# Side-chain variants of a nanobody against a phage head-tail adaptor

A protein surface built largely from β-strands poses a mixed chemical problem. A binder has to cover its nonpolar side chains while replacing the hydrogen bonds that its polar groups would otherwise make with water. The site studied here, on a phage head-tail adaptor from Enterobacterales, combined such strands with loops bearing both acidic and basic residues. All structures and effects on binding were computed, not measured.

Target sequence: MRAGALRYRIKLYRPVISRDESGTEIVTVDYVTTVWAKAEALSHRKIRTADQQPVIEVQQFTVRPRADITINWLVEHQGRFFTVRTVDRNRPDRAIITTEADVQHDRV

Starting nanobody (VHH) sequence: QLQLVESGGGLVQAGGSLRLSCTASGSAYAMGWFRQGPGKEREFVAVIFVRIGDTYYVDSVKGRFTISRDNAKNTLYLQMNSLKSEDTAVYYCAALNPFTIKWSYWGKGTRVTVSS

Computed backbone of the complex, before any changes:
């Protein structure tokens, strides 16, 4: 990845299953860090009308190498959350994160 | 705004079964069931991560309750088997808000009463 393509600040979050001594579990999504990223829409179609078809937005984020990101983490980009589906680490100088938008308030 | 509507509650004998349903107006990152028994605080029961299908349960219901989801219909289920009097509660469907990453969407609840 070259030419200053890391133009966006994205926030990374991970799901955490917490259990206290009472046996009470709760799912939270914890902030991990903010990193520079390249952001590209791979397959993006928004349907803003009464059409009930699911809208799946696929975003690809390229970041500097890191080993911690895994499937089901969340990426926040421009106020929207995307769920991590794959992380490609084949190139040693980058990590390529493919994500989907699972829930959006404006897609209905 | 995600809307959640529960159904399927009722009166059942100990050892019996019920299936709760929750219809959602849209998709969510995670959906779950919580319950509040008489004089108790609301407690977590089960969660499903919608896209990957992973599930987690509070220990007291493991092996007896099953959470599942029909993704095409945005409908969440809780199959409750081998019910005990301690399972008596109002059961709430909830969804994790993707914009705040908190459990912000809640149904009005459905009452489950387990009698001996």
């Amino acid at each position: 990845m070259r030419a200053g393509a890391l133009r966006y600040r994205i926030k990374l979050y991970r799901p955490v299953i917490s259990r206290d001594e009472s046996g009470t579990e709760i799912v939270t999504v914890d902030y991990v860090t903010t990193v520079w990223a390249k952001a590209e829409a791979l397959s993006h179609r928004k349907i803003r009308t009464a059409d009930q078809q699911p809208v799946i937005e696929v975003q690809q984020f390229t970041v500097r190498p890191r080993a911690d990101i895994t499937i089901n983490w969340l990426v926040e980009h421009q106020g929207r959350f995307f769920t991590v589906r794959t992380v490609d680490r084949n190139r040693p100088d980058r990590a390529i994160i493919t994500t989907e938008a699972d829930v959006q308030h404006d897609r209905v | 705004q995600l809307q959640l509507v529960e159904s399927g509650g009722g009166l059942v004998q100990a050892g019996g079964s019920l299936r709760l349903s929750c219809t959602a107006s849209g998709s969510a990152y995670a959906m779950g069931w919580f319950r509040q028994g008489p004089g108790k605080e609301r407690e977590f029961v089960a969660v499903i991560f919608v896209r990957i299908g992973d599930t987690y349960y509070v220990d007291s219901v493991k092996g007896r309750f099953t959470i599942s989801r029909d993704n095409a219909k945005n409908t969440l289920y809780l199959q409750m088997n081998s019910l005990k009097s301690e399972d008596t509660a109002v059961y709430y469907c909830a969804a994790l808000n993707p914009f705040t990453i908190k459990w912000s969407y809640w149904g009005k609840g459905t009452r489950v009463t387990v009698s001996s």

Residues are numbered sequentially along each chain, not by an antibody scheme. At the start, binder Y29, L96 and I101 gathered around target V29, binder V47, F49 and W103 met target V27, and binder R51 lay near target R85. Each trial mutated the running best binder and was compared with it. Mutations were carried forward only where stated.

## 1. S27K and I101P

With S27K and I101P, the binder was predicted to bind worse. Binder S27 had grazed target D102 and V103, while I101 had rested against target Y13, V29 and F81. The variant could not be placed reliably on the target. Proline restricts the backbone and may have distorted its loop, but the two mutations were not tested separately.

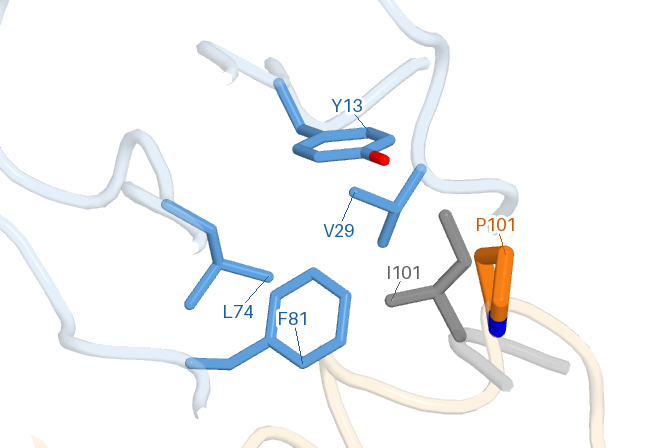
I101P, laid onto the earlier pose beside target Y13, V29 and F81, with the old side chain gray, the new one orange and target residues blue. Throughout, dashed lines are the polar contacts of just the one model drawn; the text follows the consensus of the predictions, so the two can differ.

## 2. W103F

Modelling indicated that W103F weakened the interface. Binder W103 had lain against target V27 and hydrogen-bonded to its backbone, whereas the variant had no dependable binding geometry. Phenylalanine is aromatic but smaller and lacks the indole NH, suggesting that an aromatic ring alone was not enough here.

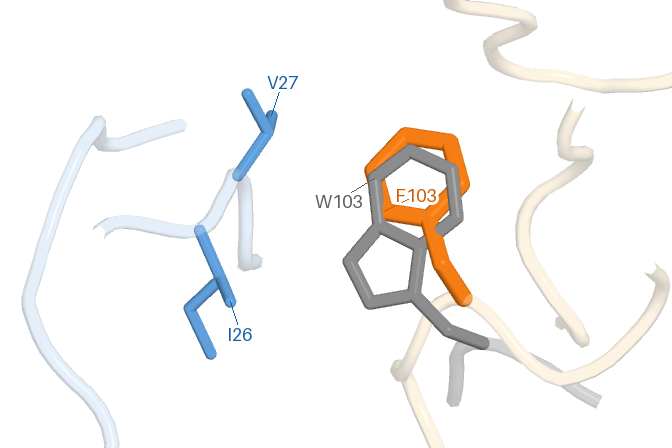
W103F beside target I26 and V27.

## 3. F99E

With F99E, the binder was expected to bind far more avidly, and the mutation was carried forward. Binder F99 had only skimmed target G79 and F81, and E99 made similarly light contact with target F81 and H105.

Elsewhere, binder R51 settled against target T83 and was relieved of its close approach to the like charge of target R85. Binder Y56 gained a hydrogen bond to target E25 and binder P98 met target F81, although W103 lost its packing against target V27. The light contacts at position 99 did not explain so large a gain, which may have arisen through these wider adjustments.

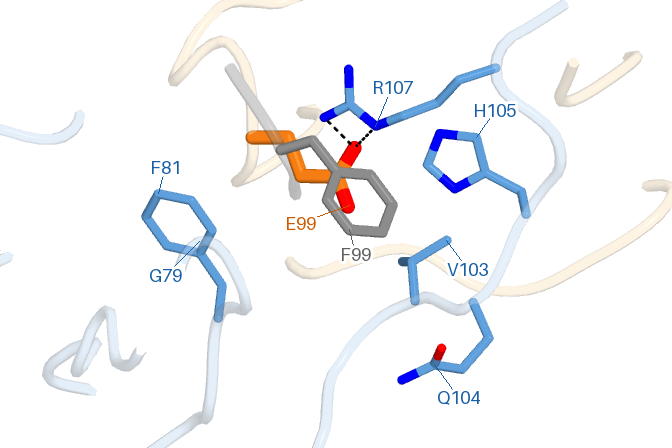
F99E with target G79, F81, Q104 and H105.

## 4. N97T and I101L

The complex bearing N97T and I101L was predicted to be tighter than with the running best, and both mutations were kept. Neither residue at binder position 97 made steady contact with the target. Binder I101 had by this stage touched only target Y13 and V29, whereas L101 also reached target F81. Binder F34 lost contact with target I26. Leucine's different branching may have suited this hydrophobic patch, but neither mutation could be credited alone.

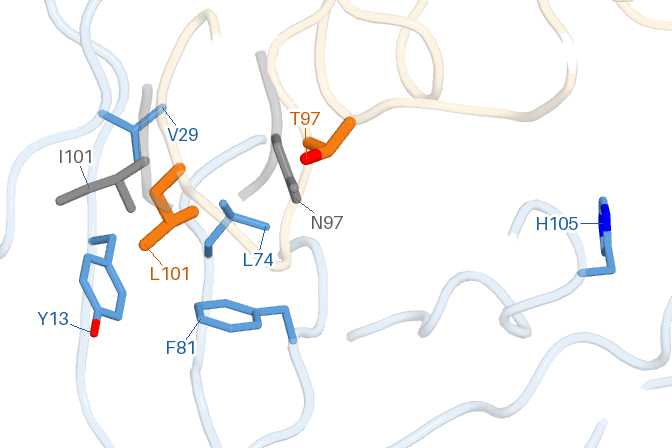
I101L and N97T with target Y13, V29, F81 and H105.

## 5. Y29L and R51A

As for Y29L with R51A, predicted binding ended up far worse. Binder Y29 had contacted target V29, N72 and L74, hydrogen-bonding to both the backbone and side chain of N72. Binder R51 had lain against target T83, formed salt bridges with target E100 and D102, and made hydrogen bonds to target R85 and A101. No reliable complex emerged for the variant, plausibly because neither new side chain could make polar bonds.

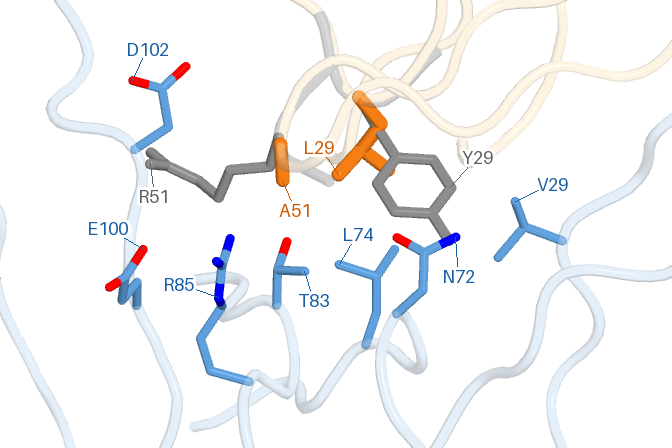
R51A and Y29L, laid onto the earlier pose with target V29, N72, T83, E100 and D102.

## 6. F49Y

In the calculations, F49Y left the interface about as strong as before. Both rings contacted target P15, V27 and N72. The added hydroxyl gained no hydrogen bond to the target, so the shared aromatic ring probably supplied what this position contributed.

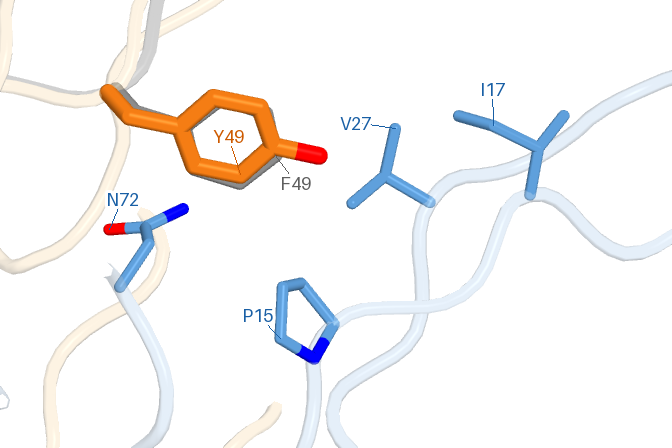
F49Y among target P15, I17, V27 and N72.

## 7. Y29L

With Y29L alone, the binder was expected to bind far less avidly. The mutation removed the tyrosine that had covered target V29 and L74 and bonded to target N72, and the variant's placement was uncertain. A large loss therefore did not require R51A. Leucine retained hydrophobic character, so the site appeared to need tyrosine's flat ring, its hydroxyl or both.

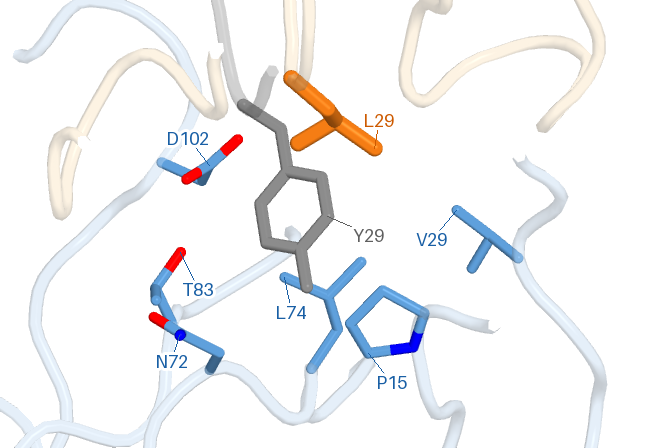
Y29L with target P15, V29, N72 and L74.

## 8. W103V

The modelled complex bearing W103V was far looser than with the running best. Binder W103 had covered target I26 and V27 and bonded to the V27 backbone, whereas valine scarcely reached V27. Binder Y56 also lost its bond to target E25, and binder R51 again approached the positive target R85. New contacts from binder Y29 to target P15 and binder P98 to target L74 did not compensate. As with W103F, the loss suggested a need for the indole's size and hydrogen-bond donor.

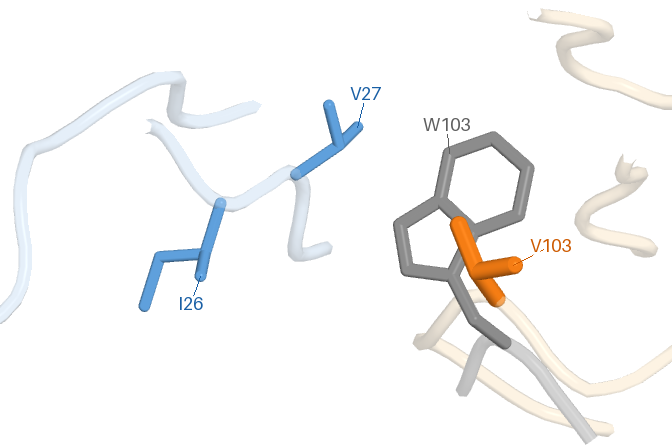
W103V beside target I26 and V27.

## 9. R51G and I52T

R51G with I52T left the binder with worse predicted binding. Glycine gave up the arginine's packing and its salt bridges with target E100 and D102, retaining only a glancing contact with target R85. Binder T52 lay against target N72 as isoleucine had, while binder Y29 lost its bond to the N72 side chain. Most of the lost contacts belonged to position 51, although this trial alone could not assign the cause.

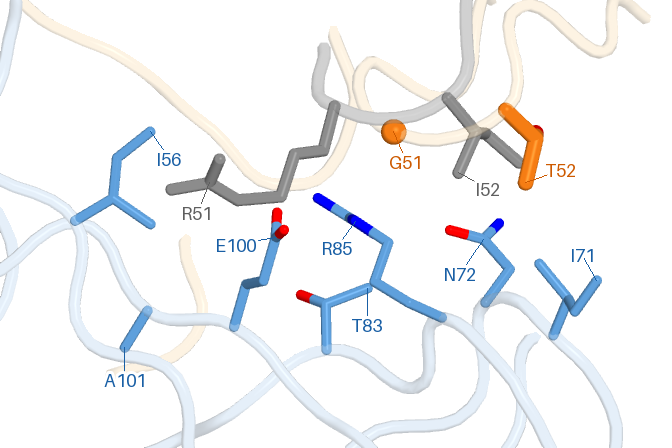
R51G and I52T with target N72, T83, R85 and E100.

## 10. I52T

Modelling indicated that I52T alone strengthened the interface, and it was carried forward. Binder I52 had simply rested against target N72. Threonine, also β-branched but bearing a hydroxyl, hydrogen-bonded to N72 and reached target I71, so it probably made a better partner for the asparagine amide.

Binder S27 gained contact with target V103, and binder F34 and F44 with target I26. Binder Y29 held target N72 only through that residue's backbone, and binder R51 lost its salt bridge with target D102 while staying against target T83. The comparison implicated R51G in the loss in trial 9.

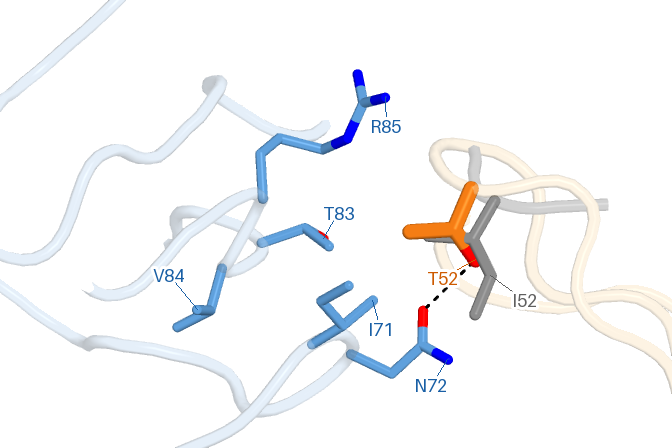
I52T with target I71, N72 and T83.

## 11. R51W and L101W

With R51W and L101W, the binder was expected to bind far less avidly. Where binder R51 had met target T83, tryptophan also spread over target I56, E100, A101 and D102. Binder W101 kept leucine's partners, target Y13, V29 and F81. Binder Y29 regained packing against target N72, but binder L2, S27 and F44 lost contact with target H105, V103 and I26, respectively. Bulk at either position may have disturbed the fit elsewhere.

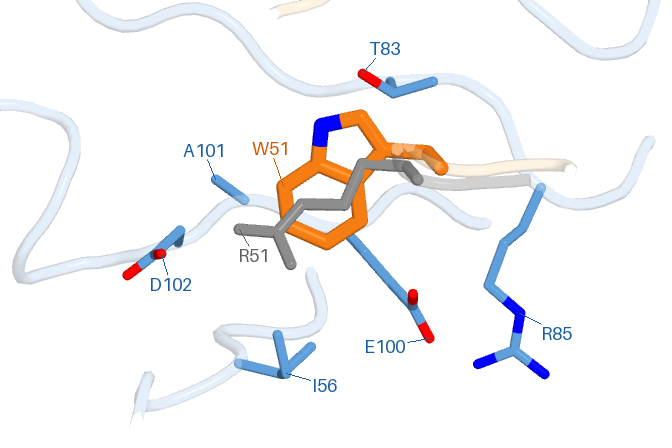
R51W with target I56, T83, E100, A101 and D102.

## 12. F49M and R51G

The complex bearing F49M and R51G was predicted to be far looser than with the running best. Methionine kept target P15 but lost the ring's contacts with target V27 and N72. Glycine left target T83 and only brushed target R85. The binder shifted, and its L2 and S27 lost their hold on the target loop containing V103 and H105. Either mutation may have removed support for the earlier orientation.

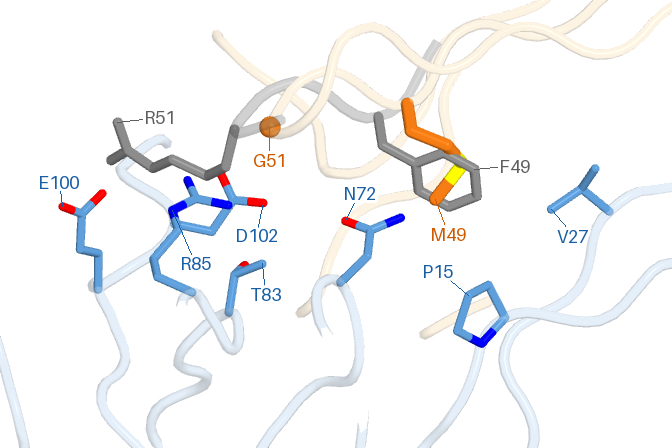
R51G and F49M with target P15, V27, N72, T83 and R85.

## 13. R51G and W103F

As for R51G with W103F, computed binding ended up far worse. Glycine again lost target T83. Binder F103 lay against target V27 but lacked tryptophan's backbone hydrogen bond and its contact with target I26. Binder L2 and S27 lost their contacts around target V103 and H105, although S27 gained a bond to target D102 and binder Y29 closed against target N72. The result agreed with the earlier evidence against each mutation.

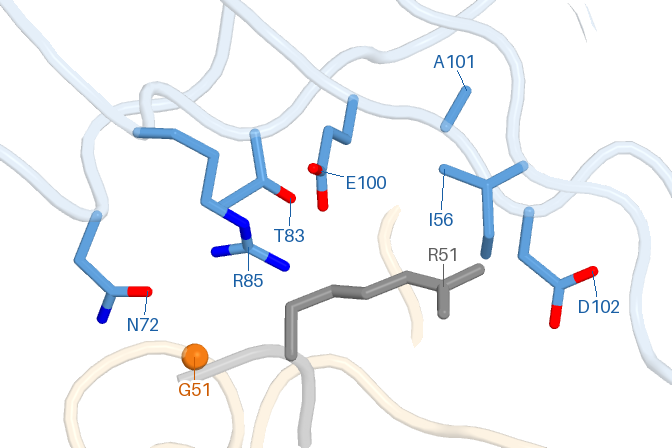
R51G with target T83, R85, E100 and D102.

## 14. S27R and R51Y

In the calculations, S27R with R51Y greatly weakened the interface. Binder S27 had touched target V103 and bonded through its own backbone to target H105, and arginine exchanged these contacts for a salt bridge with target D102. Binder Y51 kept target T83 and added target E100. Binder T97 and E99 lost interactions with target H105, and binder F44 with target I26. The new salt bridge apparently could not offset these losses, though the share due to each mutation was unresolved.

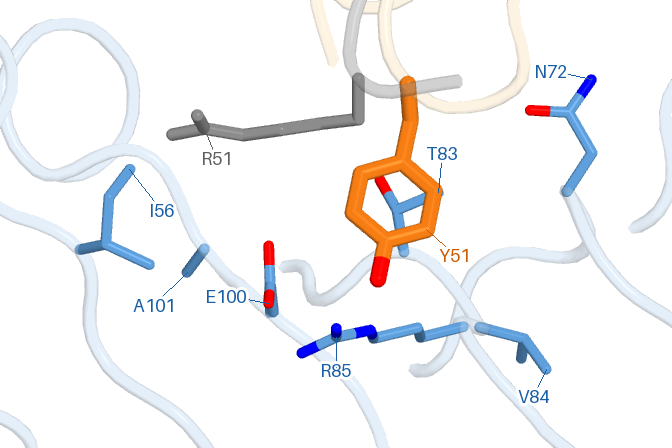
R51Y with target T83, R85 and E100.

## 15. Y29L

With Y29L, now in the T52 background, the binder was expected to bind far less avidly. Binder Y29 had still covered target V29 and L74 and bonded to the target N72 backbone, and without it no trustworthy placement was obtained. The bond from binder T52 to N72 evidently did not make the tyrosine dispensable.

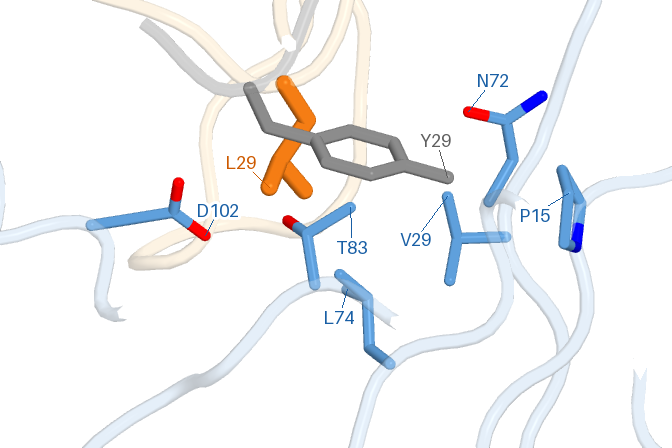
Y29L beside target V29, N72 and L74.

## 16. E99D

The modelled complex bearing E99D was about as tight as with the running best. Binder E99 had lain along target Q104 and H105 and bonded to the H105 backbone. The shorter aspartate kept the charge but only grazed target H105 and R107, suggesting that glutamate's particular contacts contributed little.

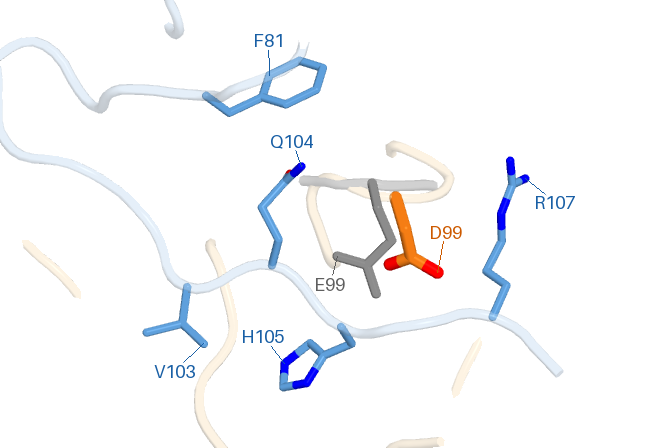
E99D with target Q104, H105 and R107.

## 17. L101H

L101H left predicted binding about as good as before. Histidine retained target Y13 and V29 but not F81, which binder E99 now touched in place of target H105. Binder P98 gained target L74, and binder S27 lost target V103. Position 101 thus seemed to tolerate a more polar side chain of moderate size.

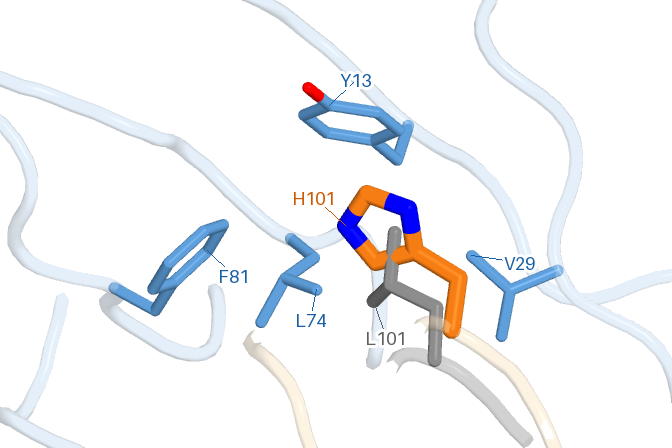
L101H among target Y13, V29, L74 and F81.

## 18. P98F and E99F

Modelling indicated that P98F with E99F left the interface strength essentially unchanged. Binder F98 kept proline's contact with target F81 and added target L74 and D106. Binder F99 met target V108 in place of Q104 and H105, and binder L2 and S27 lost their loop contacts. Phenylalanine thus returned to position 99 without undoing the gain of trial 3. Added packing by F98 may have compensated, but that was not isolated.

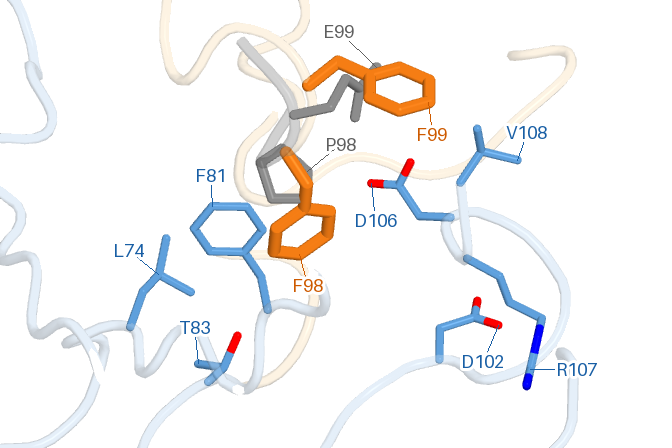
P98F and E99F with target L74, F81, D106 and V108.

## 19. T97L

With T97L, the binder was expected to bind much as before. Binder T97 had rested against target H105, whereas leucine found no stable partner. Binder L2 and E99 also lost H105, while binder P98 gained target L74. Contact with H105 again appeared dispensable.

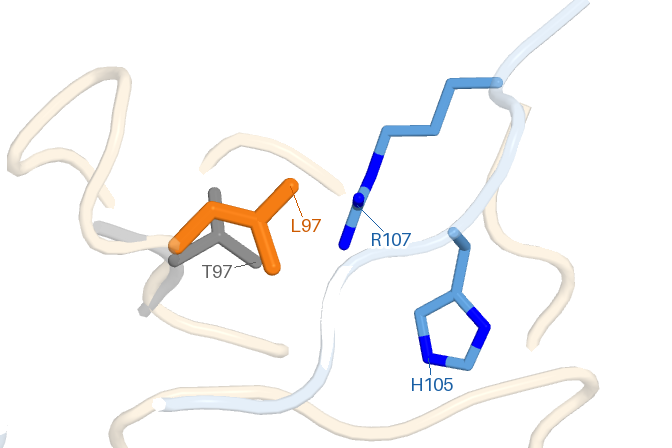
T97L beside target H105 and R107.

## The best design and the preferences of the site

The best design overall was that of trial 10, carrying I52T, N97T, F99E and I101L. It was predicted to bind far better than the start, and its interface was modelled with confidence.

Final sequence: QLQLVESGGGLVQAGGSLRLSCTASGSAYAMGWFRQGPGKEREFVAVIFVRTGDTYYVDSVKGRFTISRDNAKNTLYLQMNSLKSEDTAVYYCAALTPETLKWSYWGKGTRVTVSS

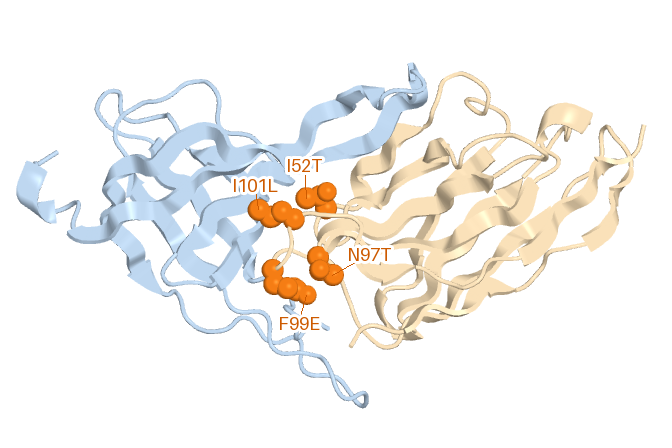
The whole final complex, with the target pale blue, the binder pale orange and the side chains that differ from the start as orange spheres.

The predictions favored an interface carried by aromatic side chains that both covered nonpolar strand residues and hydrogen-bonded to the target backbone. Binder Y29 did so at target V29, L74 and N72, and binder W103 at target I26 and V27. Nearby, they favored threonine over isoleucine at binder position 52, facing target N72, and accepted phenylalanine or tyrosine at 49. Arginine was preferred at 51, beside target T83. Every variant that replaced it fared worse, although each also carried a second mutation.

The binder loop from 97 to 101 was more permissive. Glutamate at 99 gave the one large predicted gain, yet aspartate served about as well, as did phenylalanine when paired with F98, so a negative charge was not strictly required. Threonine or leucine was acceptable at 97, and leucine or histidine at 101, over target Y13 and V29.

The predictions argued most directly against leucine at binder position 29, phenylalanine or valine at 103, and glycine at 51. On the weaker evidence of paired mutations, they also disfavored long basic residues at 27, methionine at 49, large aromatics at 51, and proline or tryptophan at 101.